Mutating a nanobody against a gene transfer agent family protein

The target is a gene transfer agent family protein from Hyphomicrobiales, or possibly one domain of it: MMRDARIEQPFGDGIYPFRLGYGQITELQEKCDCGPMRLLSRLQSGDWKIEDVFETVRIGLIGGGMEPKEALKLAGRYVKERPPLESHPLALAIVFAGLAGAPDETVGE

The starting binder is a nanobody of 115 residues: QLQLVESGGGLVQAGGSMRLSCAASRNILIYIMGWHRQAPGKQRELVAKINVLDPDYADSVKGRFTISRDNTKNTVYLQMNSLKVEDTAVYYCAARNILTLKMYWGQGTQVTVSS

Backbone model:
């Protein structure tokens, strides 16, 4: 039952909803200067930029309902001020869910 | 659980071509797909892998082998050209879930290259 790209994930000080709807994907394409399939490929293969991680988390928070100034502050604190690899798995999950919906495979064993 | 079934192996003369197929039991978008091979008495080695868009190859097969994926058919292919006797091995399809990192393996298909 994968009808929405919304996921809830631990991040920083809490658990937050993330979502990449059409408008979020459009902004993410602009910020990362690539389409979302290329972004997913970069995140899978290790040739991502730190902006790919930061912008995915920030924009995902906004798509999940967070006010833009608050999302910028939270992502600044917990992505920019922390090693980027801490947030890389989250960014990967956000982009994947935005393109394909929440994954059924992660529910099993 | 993800199941992988290889097909297309067999006997081929050196210099020839062969295409392997790997059918997956589920959508493969979340997986990095790959082919490994193991010759008798040797360790299993990576031949090629492909993420959602981009392939990567072992040096020994670059220019001769091509990996591709068809996400709509849940299938991965290995086109092998200019085959050499040293390409003789059991070829295994593999998948790594990009979120959980769990690996899945097929049963393997024999490729035999005769001189």
């Amino acid at each position: 039952m994968m009808r929405d790209a919304r996921i809830e994930q631990p991040f920083g000080d809490g658990i937050y909803p993330f979502r990449l709807g059409y408008g979020q994907i459009t902004e993410l394409q602009e910020k990362c200067d690539c389409g979302p399939m290329r972004l997913l490929s970069r995140l899978q293969s290790g040739d991502w930029k730190i902006e790919d991680v930061f912008e995915t988390v920030r924009i995902g928070l906004i798509g999940g309902g967070m006010e833009p100034k608050e999302a910028l502050k939270l992502a600044g604190r917990y992505v920019k001020e922390r090693p980027p690899l801490e947030s890389h798995p989250l960014a990967l999950a956000i982009v994947f869910a935005g393109l394909a919906g929440a994954p059924d495979e992660t529910v099993g064993e | 659980q993800l199941q992988l079934v290889e097909s297309g192996g067999g006997l081929v003369q050196a210099g020839g071509s062969m295409r392997l197929s790997c059918a997956a039991s589920r959508n493969i978008l979340i997986y990095i797909m790959g082919w490994h091979r193991q010759a008798p008495g040797k360790q299993r080695e990576l031949v090629a892998k492909i993420n959602v868009l981009d392939p990567d190859y072992a040096d020994s097969v670059k220019g001769r082998f091509t990996i591709s994926r068809d996400n709509t058919k849940n299938t991965v292919y290995l086109q092998m050209n200019s085959l050499k006797v040293e390409d003789t091995a059991v070829y295994y399809c593999a998948a790594r879930n990009i979120l959980t990192l769990k690996m899945y393996w097929g049963q393997g298909t024999q490729v035999t290259v005769s001189s």

The site is mostly helical. With residues numbered sequentially along each chain, not by an antibody scheme, the binder's CDR1 loop meets target Phe96, Pro103 and Glu105. CDR2 lies along target Met37, Arg38, Leu40, Ser41 and Gln44, while CDR3 reaches target Gln44, Leu92, Ala93 and Pro103.

All structures and changes in binding here are computed, not measured. Each step makes one mutation in the parent, the best design so far.

With p.Leu29Asp in place, predicted binding falls. Binder Leu29, in CDR1, rests against target Phe96, whereas the aspartate variant cannot be placed reliably on the target. A likely reason is that a carboxylate gives up water beside an aromatic ring and gains little in return.

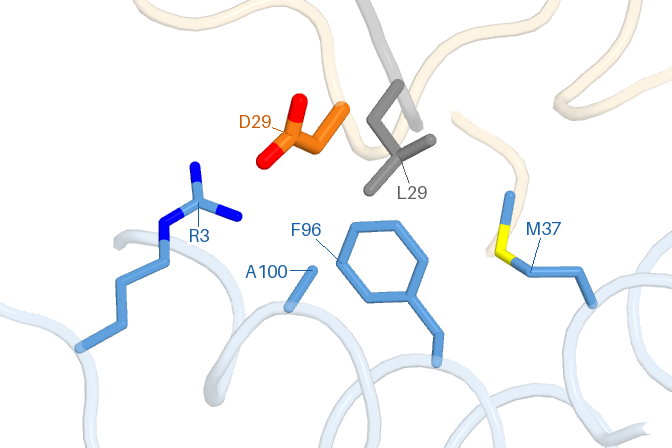
The p.Leu29Asp mutation, with the old side chain gray, the new one orange, and target Arg3, Met37, Phe96 and Ala100 blue. Dashes in these pictures mark polar contacts in a single prediction; the description keeps to bonds found in a majority of the models.

Carrying p.Leu53Tyr, the nanobody is predicted to be a weaker binder than the parent. Leu53 in CDR2 lies against target Met37, Arg38 and Ser41. Where tyrosine would sit is uncertain, but its long, rigid side chain may fit this patch of helix less well.

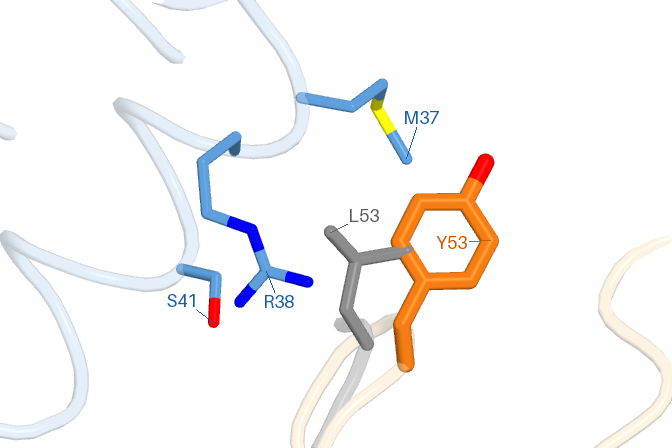
The p.Leu53Tyr variant laid onto the parent's pose, with target Met37, Arg38 and Ser41.

Once p.Leu53Phe is introduced, the modelled interaction weakens. No dependable arrangement replaces the leucine's contacts with target Met37, Arg38 and Ser41. Phenylalanine lacks tyrosine's hydroxyl and still loses, which suggests that the ring itself is the difficulty.

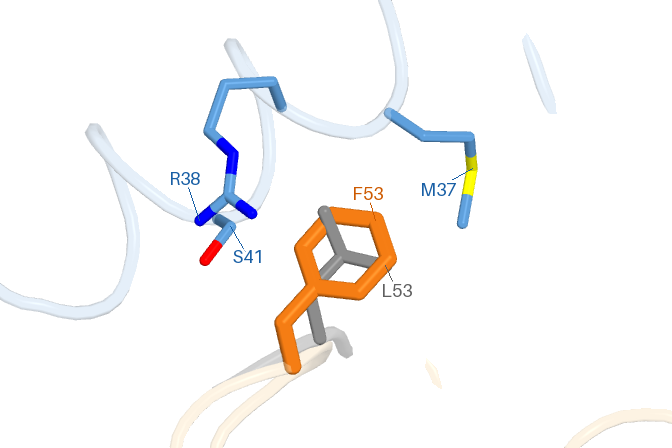
The p.Leu53Phe mutation beside target Met37, Arg38 and Ser41.

The next step evaluates p.Asn51Phe, and the result is a looser predicted binder than the parent. Asn51 in CDR2 hydrogen-bonds to the side chain and backbone of target Ser41 and touches Gln44. A phenyl ring cannot make those bonds, a plausible cause of the loss, although the variant's geometry is unresolved.

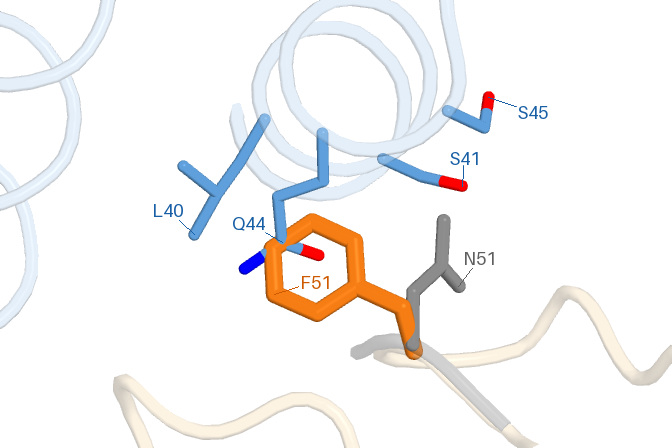
The p.Asn51Phe variant overlaid on the parent's pose, with target Leu40, Ser41, Gln44 and Ser45.

The mutation p.Ile30Val appears to improve predicted binding. Ile30 in CDR1 touches target Phe96 and Pro103, while valine, one carbon smaller, keeps only Phe96. The contacts do not explain the gain. This variant becomes the parent.

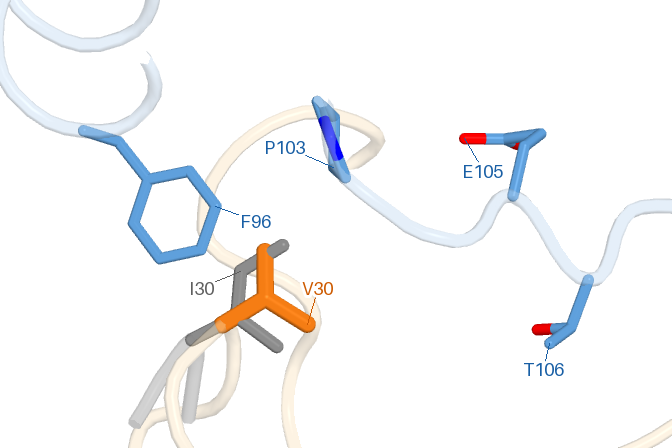
The p.Ile30Val mutation near target Phe96, Pro103, Glu105 and Thr106.

With p.Leu29Phe in place, computed binding rises. Where the binder's leucine reaches only target Phe96, phenylalanine also reaches Met37, Leu40 and Ala100, and binder Leu99 gains a contact with target Phe96. The larger ring seems to fill a hydrophobic patch that leucine only partly covers. Phe29 is carried forward with Val30.

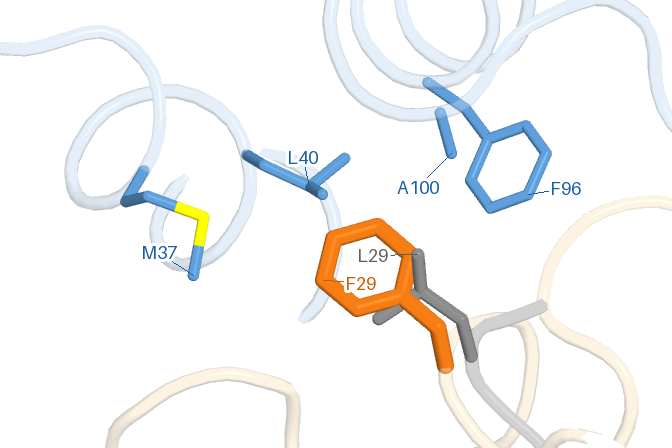
The p.Leu29Phe mutation among target Met37, Leu40, Phe96 and Ala100.

Carrying p.Leu53Asp, the nanobody is expected to bind far more weakly than the parent. An acid near target Arg38 might look attractive, but no trustworthy complex emerges. Binder Asp54 already pairs with that arginine, so the mutation may sacrifice leucine's packing against target Met37, Arg38 and Ser41 for a redundant charge.

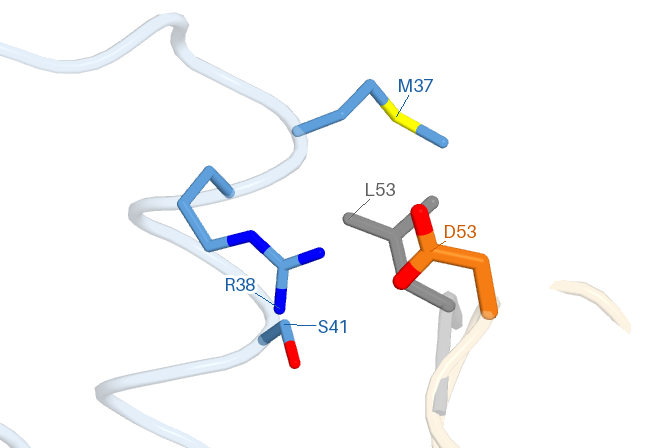
The p.Leu53Asp variant laid onto the parent's pose, with target Met37, Arg38 and Ser41.

Once p.Val30Tyr is introduced, the predicted interaction weakens sharply. Binder Val30 sits against target Phe96, and the tyrosine variant has no well-defined placement. Given that valine also beats isoleucine, room at this position is probably limited.

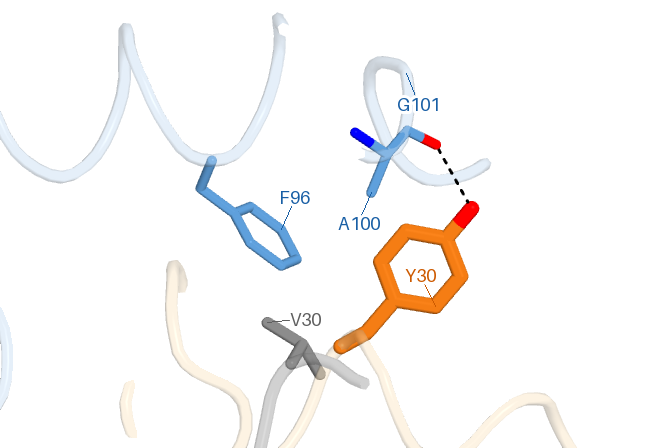
The p.Val30Tyr mutation near target Phe96, Ala100 and Gly101.

This step evaluates p.Val30Met, which gives a looser binder than the parent in the model. Methionine keeps valine's contact with target Phe96, but binder Leu99 loses its own contact with that ring. The longer side chain may disturb how CDR1 and CDR3 share it.

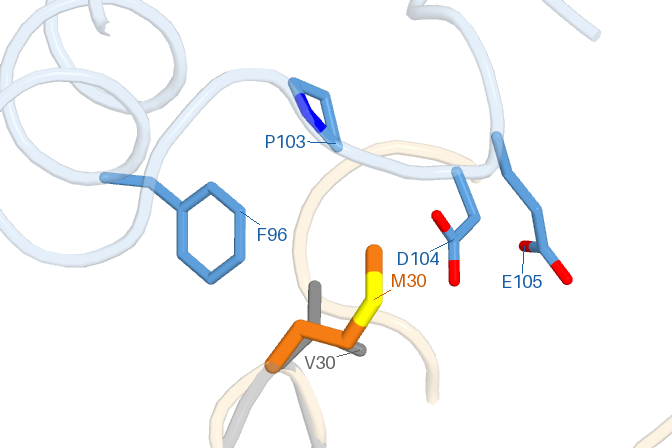
The p.Val30Met mutation with target Phe96, Pro103, Asp104 and Glu105.

The mutation p.Asn51Thr appears to impair predicted binding severely. In the current parent, binder Asn51 hydrogen-bonds to target Ser45 as well as Ser41. The variant's contacts are uncertain, but threonine is shorter and branched, and its hydroxyl probably cannot reproduce the bonds of the amide.

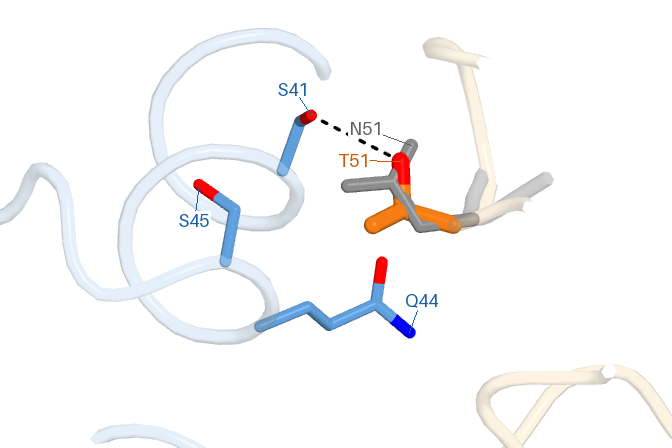
The p.Asn51Thr mutation beside target Ser41, Gln44 and Ser45.

With p.Phe29Arg in place, modelled binding falls steeply. The parent's ring lies among target Met37, Leu40, Phe96 and Ala100, and no convincing fit is found with arginine. Together with the aspartate result, this suggests that the patch disfavors charge of either sign.

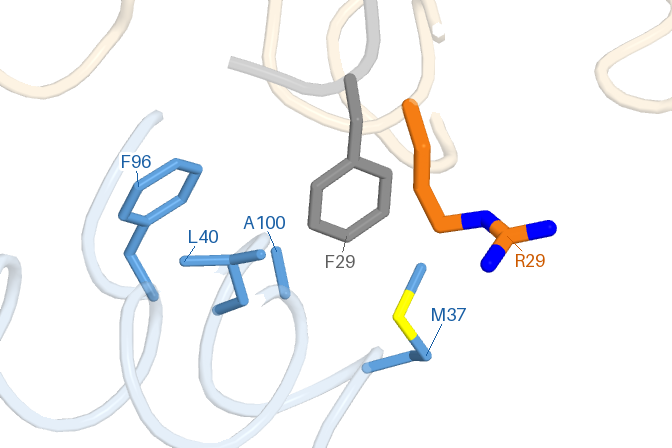
The p.Phe29Arg mutation among target Met37, Leu40, Phe96 and Ala100.

Carrying p.Asn51His, the nanobody is predicted to be a much weaker binder than the parent. Histidine can donate and accept hydrogen bonds, but its ring may be too bulky or wrongly angled to replace asparagine at target Ser41 and Ser45. The modelled complex is too uncertain to tell.

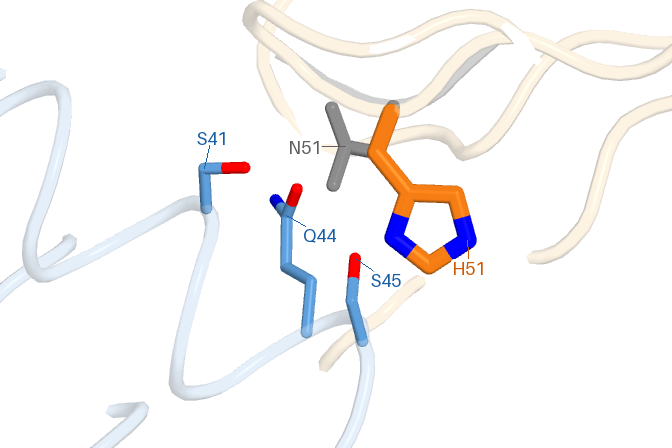
The p.Asn51His variant overlaid on the parent's pose, with target Ser41, Gln44 and Ser45.

Once p.Val52Ile is introduced, the computed interaction weakens. At this CDR2 position, both residues touch target Met37, Leu40, Ser41 and Gln44, and both bond to Gln44 through their backbone. The added carbon finds no new partner, and elsewhere binder Asn97 loses a hydrogen bond to target Glu105, perhaps because the nanobody shifts to accommodate the bulk.

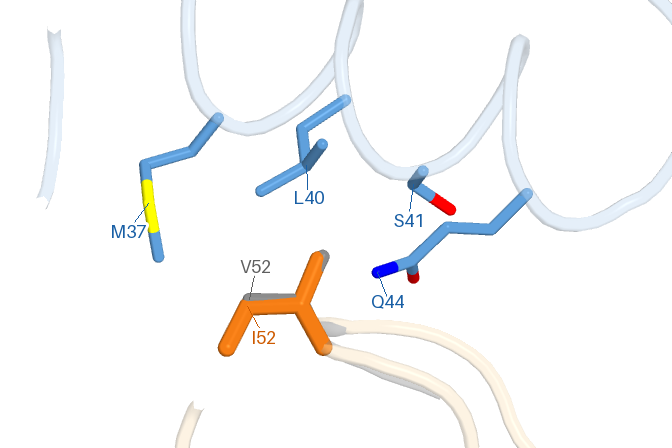
The p.Val52Ile mutation with target Met37, Leu40, Ser41 and Gln44.

Next comes p.Tyr104Leu, and the result is a far looser predicted binder than the parent. Tyr104 in CDR3 hydrogen-bonds to target Glu105, which a leucine side chain cannot do. That may contribute, as might a change in loop shape, but the variant settles into no clear binding mode.

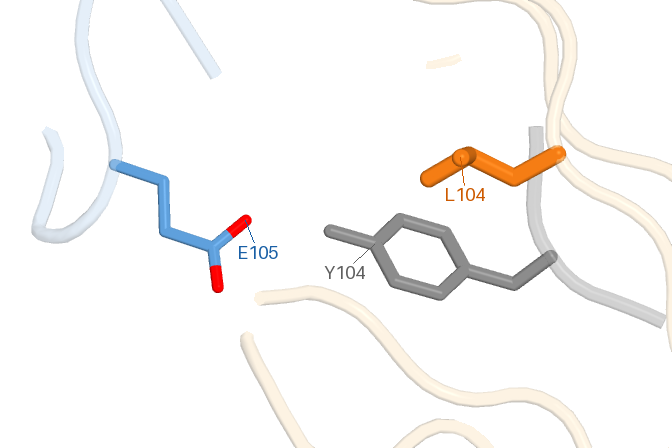
The p.Tyr104Leu mutation near target Glu105.

The mutation p.Leu99Glu appears to impair modelled binding greatly. Binder Leu99, in CDR3, nestles against target Leu92, Ala93, Phe96 and Pro103. The glutamate variant cannot be positioned with confidence, probably because this nonpolar surface offers its charge no partner.

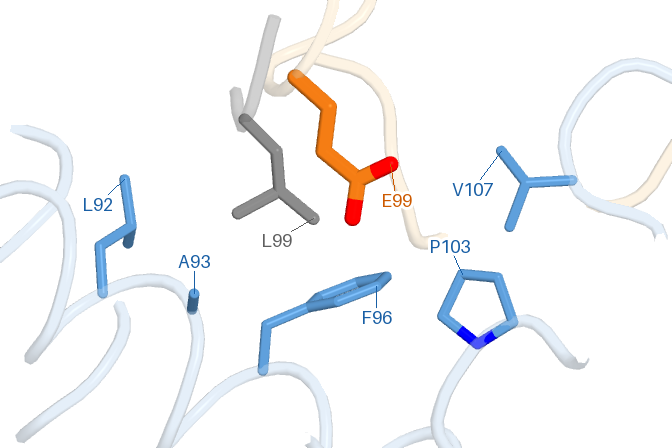
The p.Leu99Glu mutation with target Leu92, Ala93, Phe96, Pro103 and Val107.

With p.Ile98Ser in place, predicted binding rises greatly. Ile98 in CDR3 leans on target Gln44 and Leu92, whereas serine hydrogen-bonds to Gln44 and touches Phe96. A small polar residue seems to suit the glutamine's amide better, even though binder Asn97 loses its bond to target Glu105 and binder Leu99 loses contact with target Pro103. Ser98 is kept.

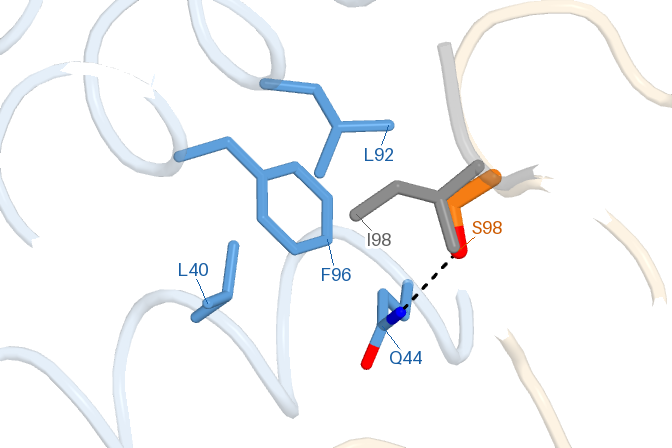
The p.Ile98Ser mutation among target Leu40, Gln44, Leu92 and Phe96.

The best design overall carries p.Leu29Phe/p.Ile30Val/p.Ile98Ser. It is predicted to bind far better than the starting nanobody, with moderate confidence in its modelled interface. Its sequence is: QLQLVESGGGLVQAGGSMRLSCAASRNIFVYIMGWHRQAPGKQRELVAKINVLDPDYADSVKGRFTISRDNTKNTVYLQMNSLKVEDTAVYYCAARNSLTLKMYWGQGTQVTVSS

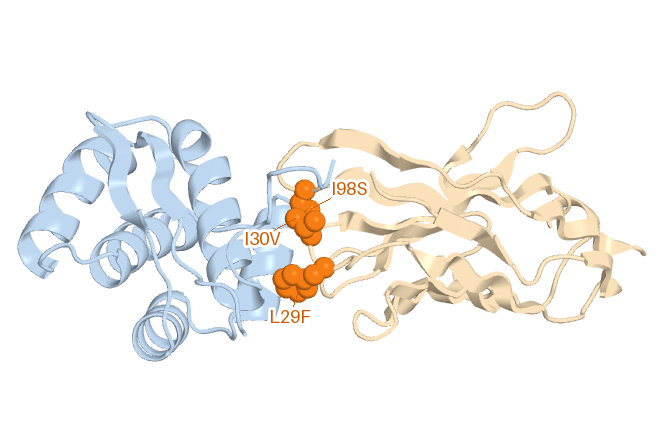
The whole final complex, with the target pale blue, the binder pale orange and the side chains that differ from the start as orange spheres.

The predictions favor a binder that surrounds target Phe96 with well-sized, uncharged side chains. Binder position 29 does best with phenylalanine, which in the final model spans target Met37, Leu40, Phe96, Leu99 and Ala100. Binder position 30 prefers compact valine to isoleucine, methionine or tyrosine, and the binder's own Leu99 covers target Leu92, Ala93 and Phe96.

Around target Ser41 and Gln44, they favor small hydrogen-bonding partners, with asparagine at binder position 51 and serine at 98. Binder Val52 and Leu53 supply aliphatic packing alongside. Binder Asp54 keeps its salt bridge to target Arg38, though no step tests it. Tyrosine is preferred to leucine at binder position 104, but its bond to target Glu105 is absent from the final model, so the reason remains open.

The changes to avoid in the binder, on these predictions, are charge at 29, an acid at 53 or 99, aromatic rings at 53, extra bulk at 30 or 52, and replacing Asn51, where even the polar substitutes tried fare badly.